Redesigning an antibody Fv against an IclR-type helix-turn-helix protein

The target is an HTH iclR-type domain-containing protein from Nocardia donostiensis.

Target sequence: MAASISIDTRGPIQPPASCIGRVAGVVEAIRGRDAAVTLTDIADRTGLPRSTVHRMLEQMVTVGWVRRRGLRYVIGPALQ

Starting Fv, with heavy (HC) and light (LC) chains each numbered sequentially: VH: EVKLVESGPELKKPGETVKISCKASGFTFTDYDINWVKQAPGKGLKWMGWIYADDGESTYADDFKGRFAFSLETSASTAYLQINNLKNEDTATYFCARDYSPAIPFAYWGQGTTLTVSS VL: DIVMTQAPATLSVTPGDRVSLSCRASQSIEDLLYWYQQKSHESPRLLLKYASEPLSGIPSRFSGSGSGSDFTLTINSVEPEDVGMYYCQNVWDDTITFGGGTKLEIK

Here is the predicted structure of the unmutated complex.
């Protein structure tokens, strides 16, 4: 039984990155930069698809963790 | 309620200057970009660039580097588009727009300012 | 830069028709595509985000599909108030591009 836990292909595929791990990765891709970073920069640094990063950034901007500036991003007031 | 209210129609001659205003209300003006979009008569939408309302940092699309300038009057929650040395091809409706949330572009639009440039 | 190509340029239909509007990107943009409606003498209205997700208040007859480089806006049963221009728009990196638009009109 190859992995009911993630069953089947399963020399198990490495566990997926946690939701919190993905969020932390996005924050770290932005934090400490002198300039606002692009969606592409964040996606490249995190290894996540651009659309995944964009959806995450939408949520993070809503809660003040990230601020959008045109099509670029900086750390928002809730994380400073 | 988020609102963007633009100044009224303009009739100008080539070589003149125009300044179009976009007054914002219903949100913290300095937290957002204001985008400008051109629509020539019978044509599609063309993004001109943005200005960040907090510090005035701006980006212009390539076709709008030159005679076009974005500016702000932060105390009046107002963004401006200035076009110098007007040409006939500047005849268009000009919209200001703000994103719906910072990650969803162009959800809130002004009503548009019609500019006619004719000799 | 990414080129957005919309087809057809004009679509003439009868109320009740099911219609499809095409938008093609010159490279993959995943699902980072937005659809707008612009009625005559009005500002544009955002209909769909992420290619297929309607905003609140958008009639259910509007739907979107596609990802990558080929996208479709479908109006399941056209109503007279749907007359206007329809634009697709990408959000990819630090540029913003609209398609040339499709005019929807009633015969």
């Amino acid at each position: 039984m190859a992995a009911s836990i993630s069953i089947d292909t399963r020399g198990p595929i490495q566990p997926p990155a946690s939701c919190i791990g993905r969020v932390a990765g996005v924050v770290e891709a932005i934090r400490g930069r002198d300039a606002a970073v692009t969606l592409t920069d964040i996606a490249d640094r995190t290894g996540l698809p651009r659309s995944t990063v964009h959806r995450m950034l939408e949520q993070m901007v809503t809660v003040g963790w990230v601020r959008r500036r045109g099509l670029r991003y900086v750390i928002g007031p809730a994380l400073q | 309620e988020v609102k963007l209210v633009e100044s009224g129609p303009e009739l100008k001659k080539p070589g003149e200057t125009v300044k179009i205003s976009c007054k914002a209300s219903g949100f913290t003006f300095t937290d957002y970009d204001i985008n400008w979009v051109k629509q020539a008569p019978g044509k599609g939408l063309k993004w001109m660039g943005w200005i960040y309302a907090d510090d005035g940092e701006s980006t212009y699309a390539d076709d709008f580097k030159g005679r076009f300038a974005f500016s702000l009057e932060t105390s009046a929650s107002t963004a401006y588009l200035q076009i110098n040395n007007l040409k006939n091809e500047d005849t268009a409706t000009y919209f200001c727009a703000r994103d719906y949330s910072p990650a969803i572009p162009f959800a809130y639009w002004g009503q548009g300012t019609t500019l006619t440039v004719s000799s | 830069d990414i080129v957005m190509t919309q087809a057809p340029a004009t679509l003439s239909v009868t109320p009740g028709d099911r219609v499809s509007l095409s938008c093609r990107a010159s490279q993959s943009i995943e699902d980072l595509l937005y659809w707008y409606q612009q009625k005559s003498h009005e500002s544009p209205r955002l209909l769909l985000k992420y290619a297929s997700e309607p905003l609140s208040g958008i009639p259910s007859r509007f739907s979107g599909s596609g990802s990558g480089s080929d996208f479709t806006l479908t109006i399941n049963s056209v109503e007279p108030e749907d007359v206007g221009m329809y634009y697709c728009q990408n959000v990819w990196d630090d540029t913003i591009t609209f398609g040339g638009g499709t005019k929807l009109e009633i015969k």

The structures and binding effects described here, however plausible, are computed rather than measured.

Step 1 changes HC Ile104 to Val, LC Leu32 to Ser, LC Tyr50 to Val and LC Ile96 to Ser. Computed binding goes down, so the starting design remains the incumbent. The original side chains cover target Arg50, Ser51, His54, Arg55, Glu58 and Leu71. Smaller ones probably leave gaps, though the variant cannot be placed reliably.

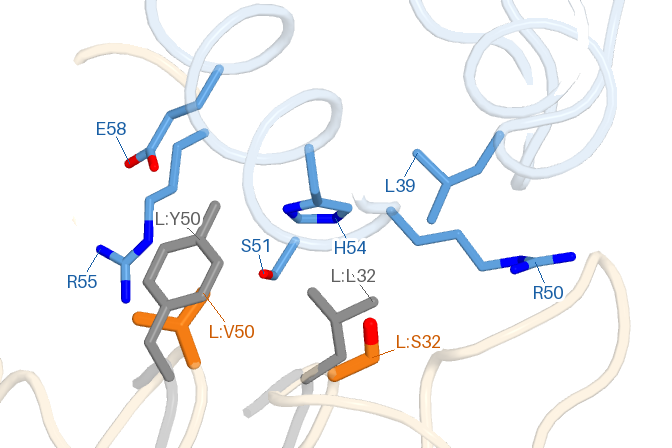
LC Leu32 to Ser and LC Tyr50 to Val near target His54 and Arg55, with old side chains gray, new ones orange and target residues blue. Here and below, any dashes link polar atoms that lie close in one sampled model; some don't hold up in repeat predictions, and the text doesn't count them.

Step 2, HC Ala103 to Val with LC Leu32 to Trp, ranks lower than the incumbent. Both original residues touch the target helix at His54. Extra bulk may crowd it, but there is no dependable structure to check.

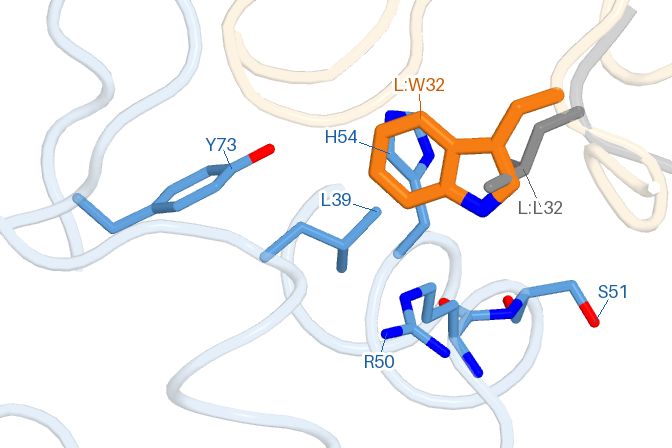
LC Leu32 to Trp beside target Arg50, Ser51 and His54.

Step 3 pairs LC Tyr50 to Phe with LC Asp93 to Leu, and predicted affinity is lower. The tyrosine hydrogen-bonds to target His54, the aspartate to target Thr38 and Thr40. The new geometry is uncertain, but neither replacement has a polar group to supply those bonds.

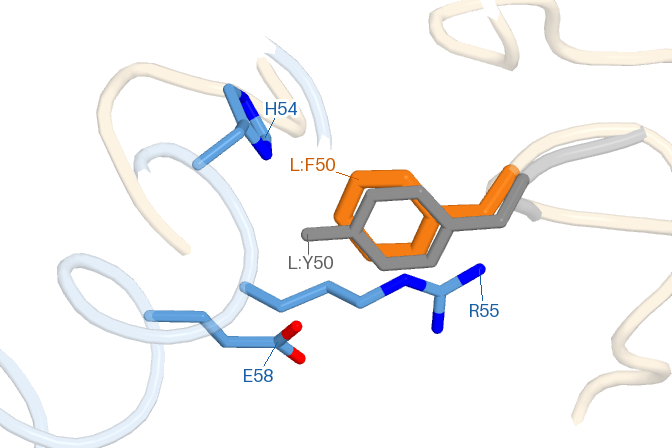
LC Tyr50 to Phe with target His54, Arg55 and Glu58.

Step 4 makes HC Glu57 to Lys and LC Ile96 to Met. It scores about level with the incumbent and is not kept. The salt bridge to target Arg69 and the isoleucine's contact with target Leu71 disappear, along with some neighboring contacts. HC Trp50 now reaches that leucine, which may partly compensate.

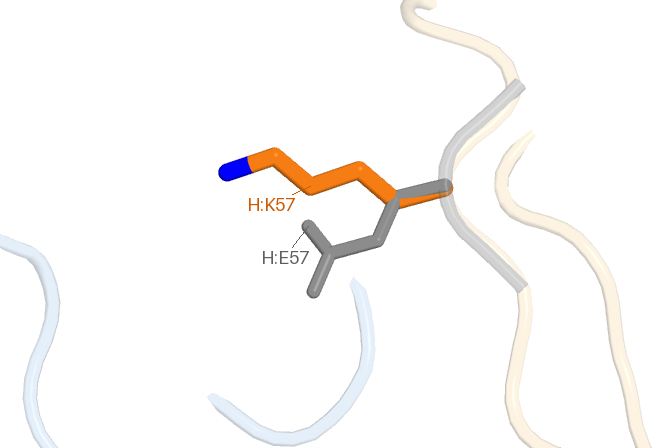
HC Glu57 to Lys, with no target residue close enough to draw.

Step 5, HC Asp55 to Gln and LC Asp94 to Leu, is predicted to destabilize the complex. These aspartates pair with target Arg69 and Arg72, respectively. Neutral side chains cannot form salt bridges, a likely explanation even without a clear pose.

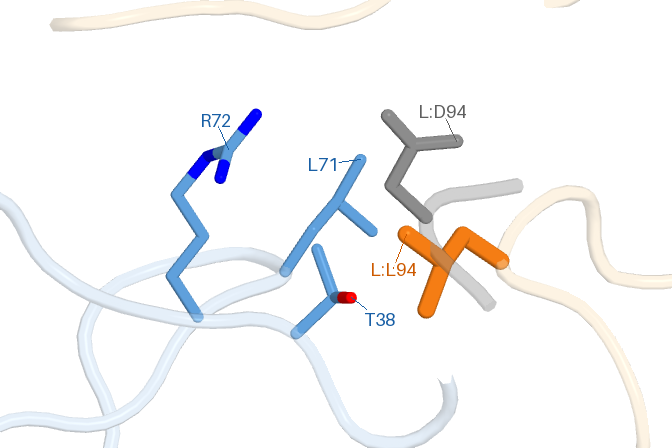
LC Asp94 to Leu near target Thr38, Leu71 and Arg72.

Step 6 introduces HC Ala103 to Tyr and LC Glu53 to Pro, and scores below the incumbent. Proline removes the charge that paired with target Arg55, while tyrosine may be too large for the alanine's place against target Glu58. The variant's own contacts are unresolved.

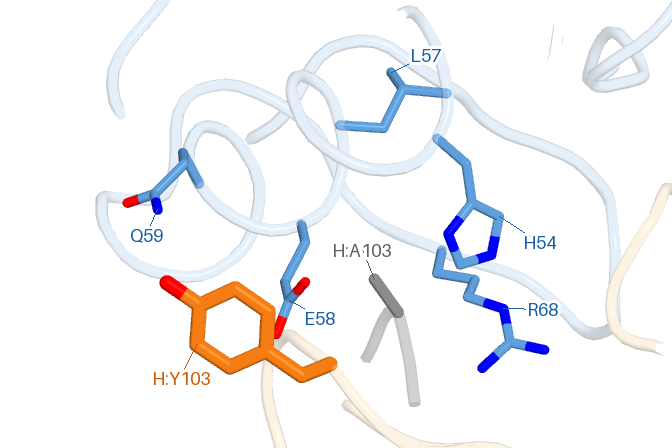
HC Ala103 to Tyr among target His54, Glu58 and Arg68.

In step 7, HC Asp99 to Glu and LC Asp31 to Thr leave computed binding essentially unchanged, and the incumbent stays. Glutamate preserves the salt bridge to target Arg68. Threonine gives up the one to target Arg55, perhaps tolerably because LC Glu53 also pairs with that arginine.

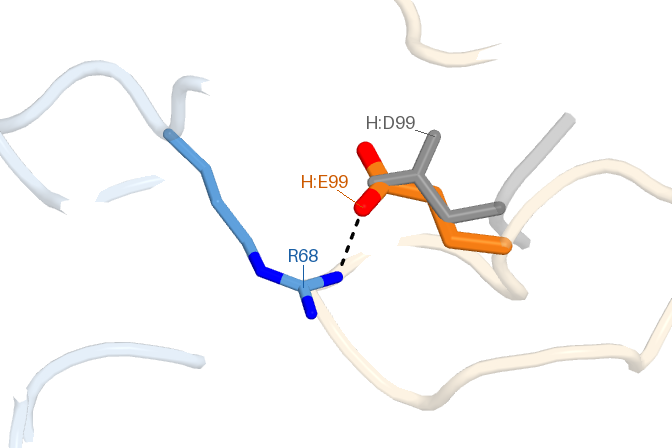
HC Asp99 to Glu beside target Arg68.

Step 8 combines HC Asp33 to Lys, HC Pro102 to Asp, LC Asp31 to Ala and LC Asp94 to Met. The variant ranks lower. The original aspartates engage the backbone of target Gly70 and the charges of target Arg55 and Arg72, while the proline rests on target Val61. No firm pose emerges, but removing acids from an arginine-rich interface is a plausible cost.

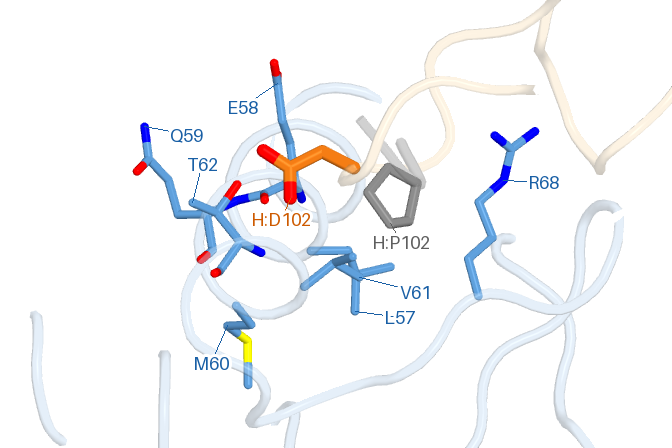
HC Pro102 to Asp near target Glu58, Val61 and Arg68.

Step 9 combines HC Trp50 to Tyr, HC Tyr100 to Ala, LC Val91 to Phe and LC Ile96 to Val. Predicted affinity is higher, and this becomes the incumbent. Where LC Val91 only grazed the target, the phenylalanine in CDR-L3 packs against target Leu39 and His54. The smaller HC Tyr50 and LC Val96 retain contact with target Gly70 and Leu71, respectively, and HC position 100 has no steady contact before or after. Elsewhere, HC Trp47 reaches target Leu71, while LC Asp93 loses its hydrogen bond to target Thr40. The new ring may fill underused space, but its contribution cannot be separated from the other replacements.

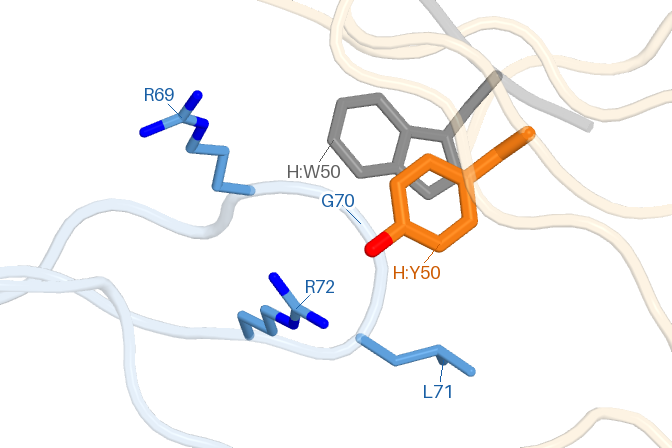
HC Trp50 to Tyr beside target Arg69, Gly70 and Leu71.

Step 10 tries HC Tyr52 to Phe, HC Ala103 to Arg, LC Tyr50 to Glu and LC Trp92 to Asn. Computed binding goes down sharply. In the incumbent, LC Tyr50 lies against target His54, Arg55 and Glu58. A glutamate there loses the ring and may repel target Glu58, and arginine may crowd HC position 103. Without a trustworthy structure, both remain conjecture.

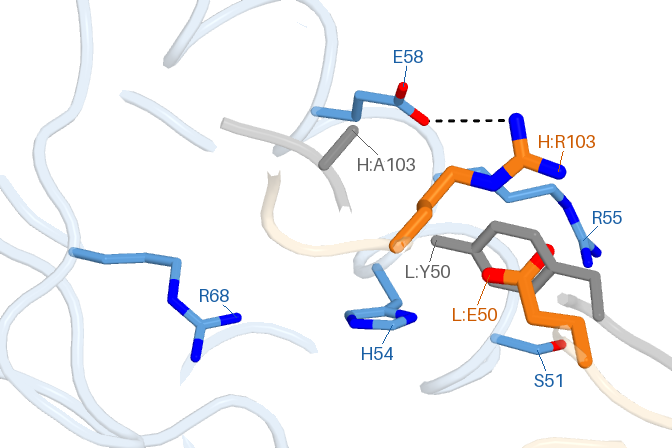
LC Tyr50 to Glu and HC Ala103 to Arg around target His54, Arg55 and Glu58.

Step 11 makes HC Tyr50 to Arg, HC Glu57 to Pro, HC Pro102 to Arg and LC Tyr34 to Lys, and scores far below the incumbent. The outgoing residues contact target Gly70, Arg69, Val61 and His54, in that order. How the variant sits is unclear, but so much added positive charge probably repels the target's arginines.

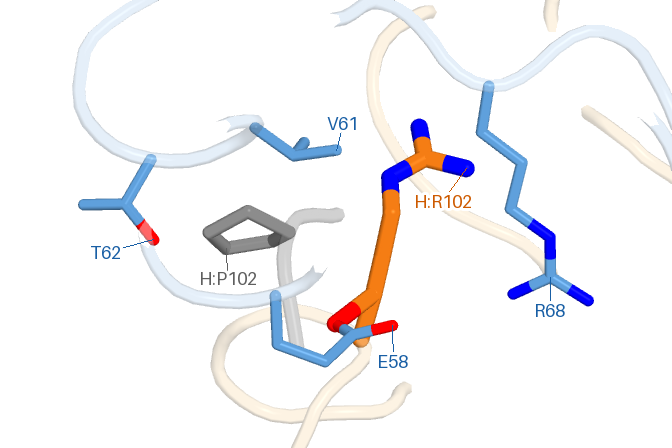
HC Pro102 to Arg near target Val61, Thr62 and Arg68.

Step 12 brings HC Tyr50 to Arg, HC Glu57 to Tyr, HC Asp99 to Arg and LC Phe91 to Tyr. Together they are predicted to destabilize the complex greatly. Acids near target Arg68 and Arg69 are removed as arginines arrive, and the ring against target Leu39 gains a hydroxyl. Charge repulsion is again a reasonable suspect, though no reliable model confirms it.

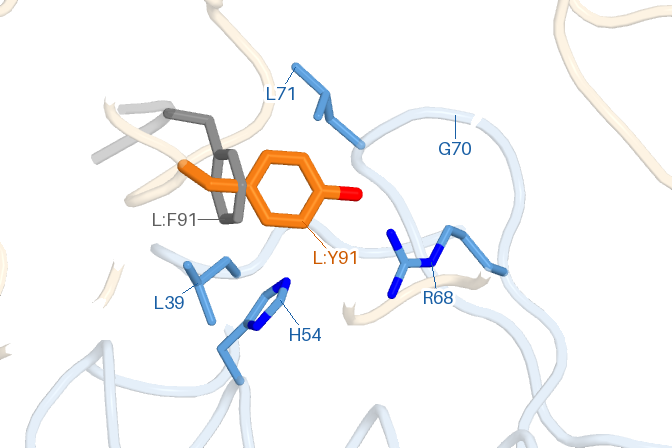
LC Phe91 to Tyr among target Leu39, His54 and Leu71.

Step 13 takes HC Tyr52 to Phe and LC Trp92 to Asp. It ranks higher, and both replacements carry forward. Phenylalanine still lies against target Arg69, suggesting that this contact needs no hydroxyl. The aspartate only brushes target Arg50 and Leu71, giving up the tryptophan's packing and backbone hydrogen bond with that arginine. Meanwhile LC Leu32 regains target Arg50 and HC Pro102 engages target His54 and Arg68, though other contacts with target Glu58 and Leu71 are lost. Added negative charge may help, but the contacts alone do not settle why the pair is favored.

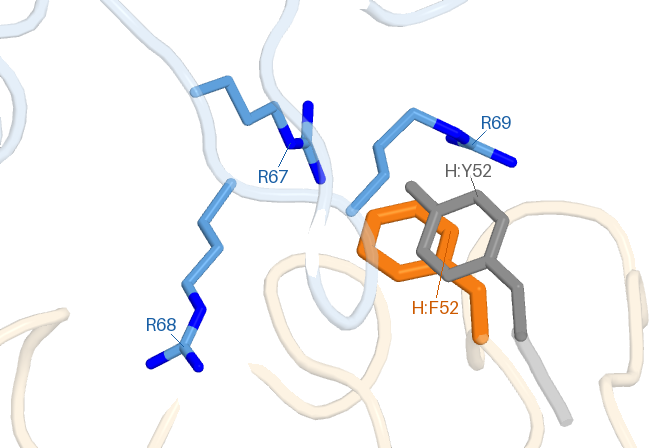
HC Tyr52 to Phe alongside target Arg67, Arg68 and Arg69.

With step 14, HC Phe106 to Glu and LC Asp94 to Glu, computed binding goes up, giving a new incumbent. The longer LC Glu94 keeps the salt bridge to target Arg72, and HC position 106 makes no lasting target contact in either form. LC Phe91 gains packing against target Leu39, while HC Pro102 loses its packing against target Glu58, Val61 and Arg68. These shifts offer no clear explanation, although another acid could suit the positively charged site from a distance.

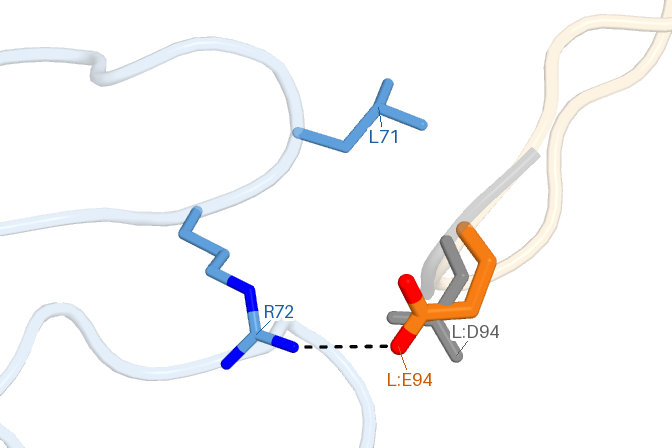
LC Asp94 to Glu with target Leu71 and Arg72.

Step 15 changes HC Asp31 to Gly, HC Pro102 to Thr, LC Asp92 to Ser and LC Glu94 to Ile. Predicted affinity is lower. Glycine and isoleucine forfeit the salt bridges to target Arg67 and Arg72, and LC Val96 slips off target Leu71. The other two positions touch the target only lightly before and after, so the lost charge pairs are the likelier cause.

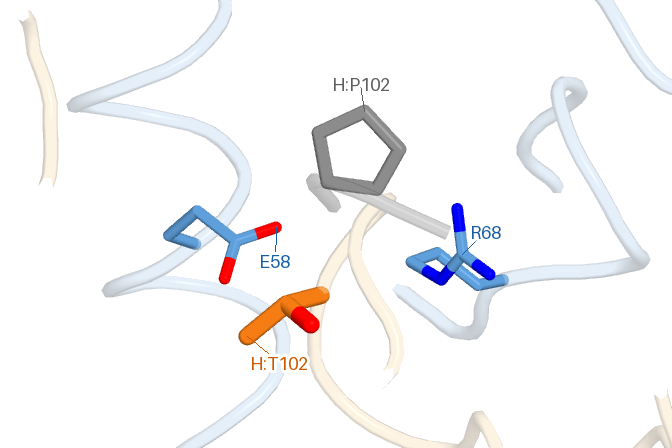
HC Pro102 to Thr near target Glu58 and Arg68.

Step 16, comprising HC Thr30 to Pro, HC Asp33 to Phe, HC Phe52 to Tyr and LC Tyr50 to Ile, ranks far lower. In the incumbent, the HC Thr30 backbone hydrogen-bonds to target Arg67, and LC Tyr50 to target His54. Proline may distort CDR-H1, and isoleucine cannot reproduce the tyrosine's bond, but the resulting arrangement is undetermined.

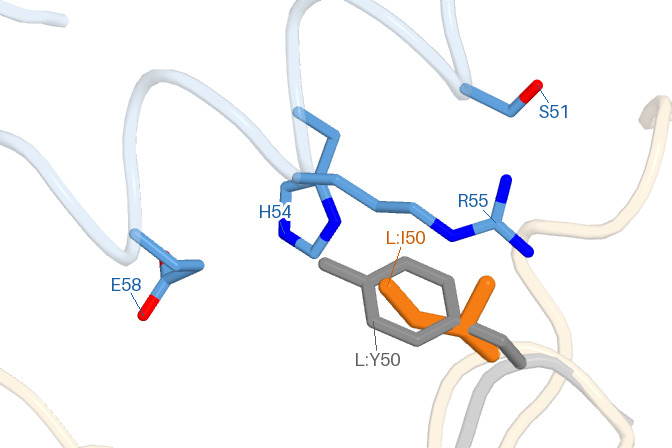
LC Tyr50 to Ile facing target His54, Arg55 and Glu58.

Step 17 makes HC Asp54 to Asn, HC Asp55 to Glu, LC Leu32 to His and LC Tyr50 to Val. It scores far below the incumbent. The HC replacements alter acids beside target Arg69, and the LC replacements alter side chains that both pack against target His54. Disturbed packing on that helix would fit step 1, although this variant also lacks a credible pose.

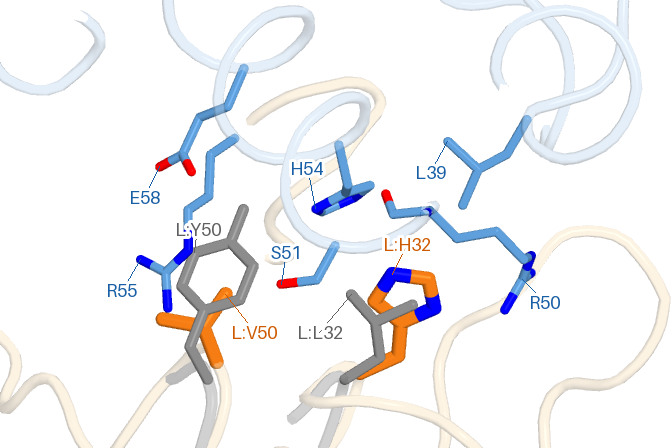
LC Leu32 to His and LC Tyr50 to Val near target Arg50, His54 and Arg55.

The best design overall comes from step 14. It carries the replacements of steps 9, 13 and 14, and its predicted affinity is far higher than that of the starting Fv.

Final design: VH: EVKLVESGPELKKPGETVKISCKASGFTFTDYDINWVKQAPGKGLKWMGYIFADDGESTYADDFKGRFAFSLETSASTAYLQINNLKNEDTATYFCARDASPAIPEAYWGQGTTLTVSS VL: DIVMTQAPATLSVTPGDRVSLSCRASQSIEDLLYWYQQKSHESPRLLLKYASEPLSGIPSRFSGSGSGSDFTLTINSVEPEDVGMYYCQNFDDETVTFGGGTKLEIK

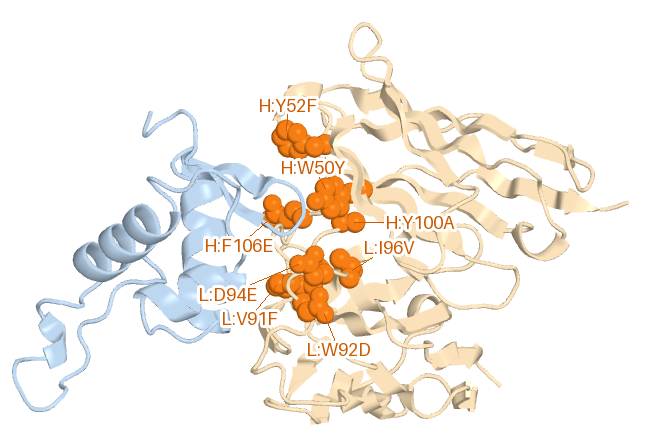
The final complex, with the target pale blue, the binder pale orange and side chains that differ from the start as orange spheres.

The predictions favor a binder that meets this target's arginines with acids: HC Asp31 for target Arg67, HC Asp55 and HC Glu57 for target Arg69, LC Asp31 and LC Glu53 for target Arg55, LC Asp93 for target Arg50, and LC Glu94 for target Arg72. Where two acids share an arginine, one sometimes appears dispensable.

They also favor aromatic and nonpolar packing, with LC Leu32, LC Tyr50 and LC Phe91 around target His54, and HC Phe52, HC Tyr50 and LC Val96 along the target stretch from Arg67 to Leu71. Every variant that replaces LC Leu32 or LC Tyr50, enlarges HC Ala103 or removes the acid at LC position 94 ranks lower, though always alongside other replacements. On these predictions, avoid those changes, and be especially wary of adding several positive charges to the binding face.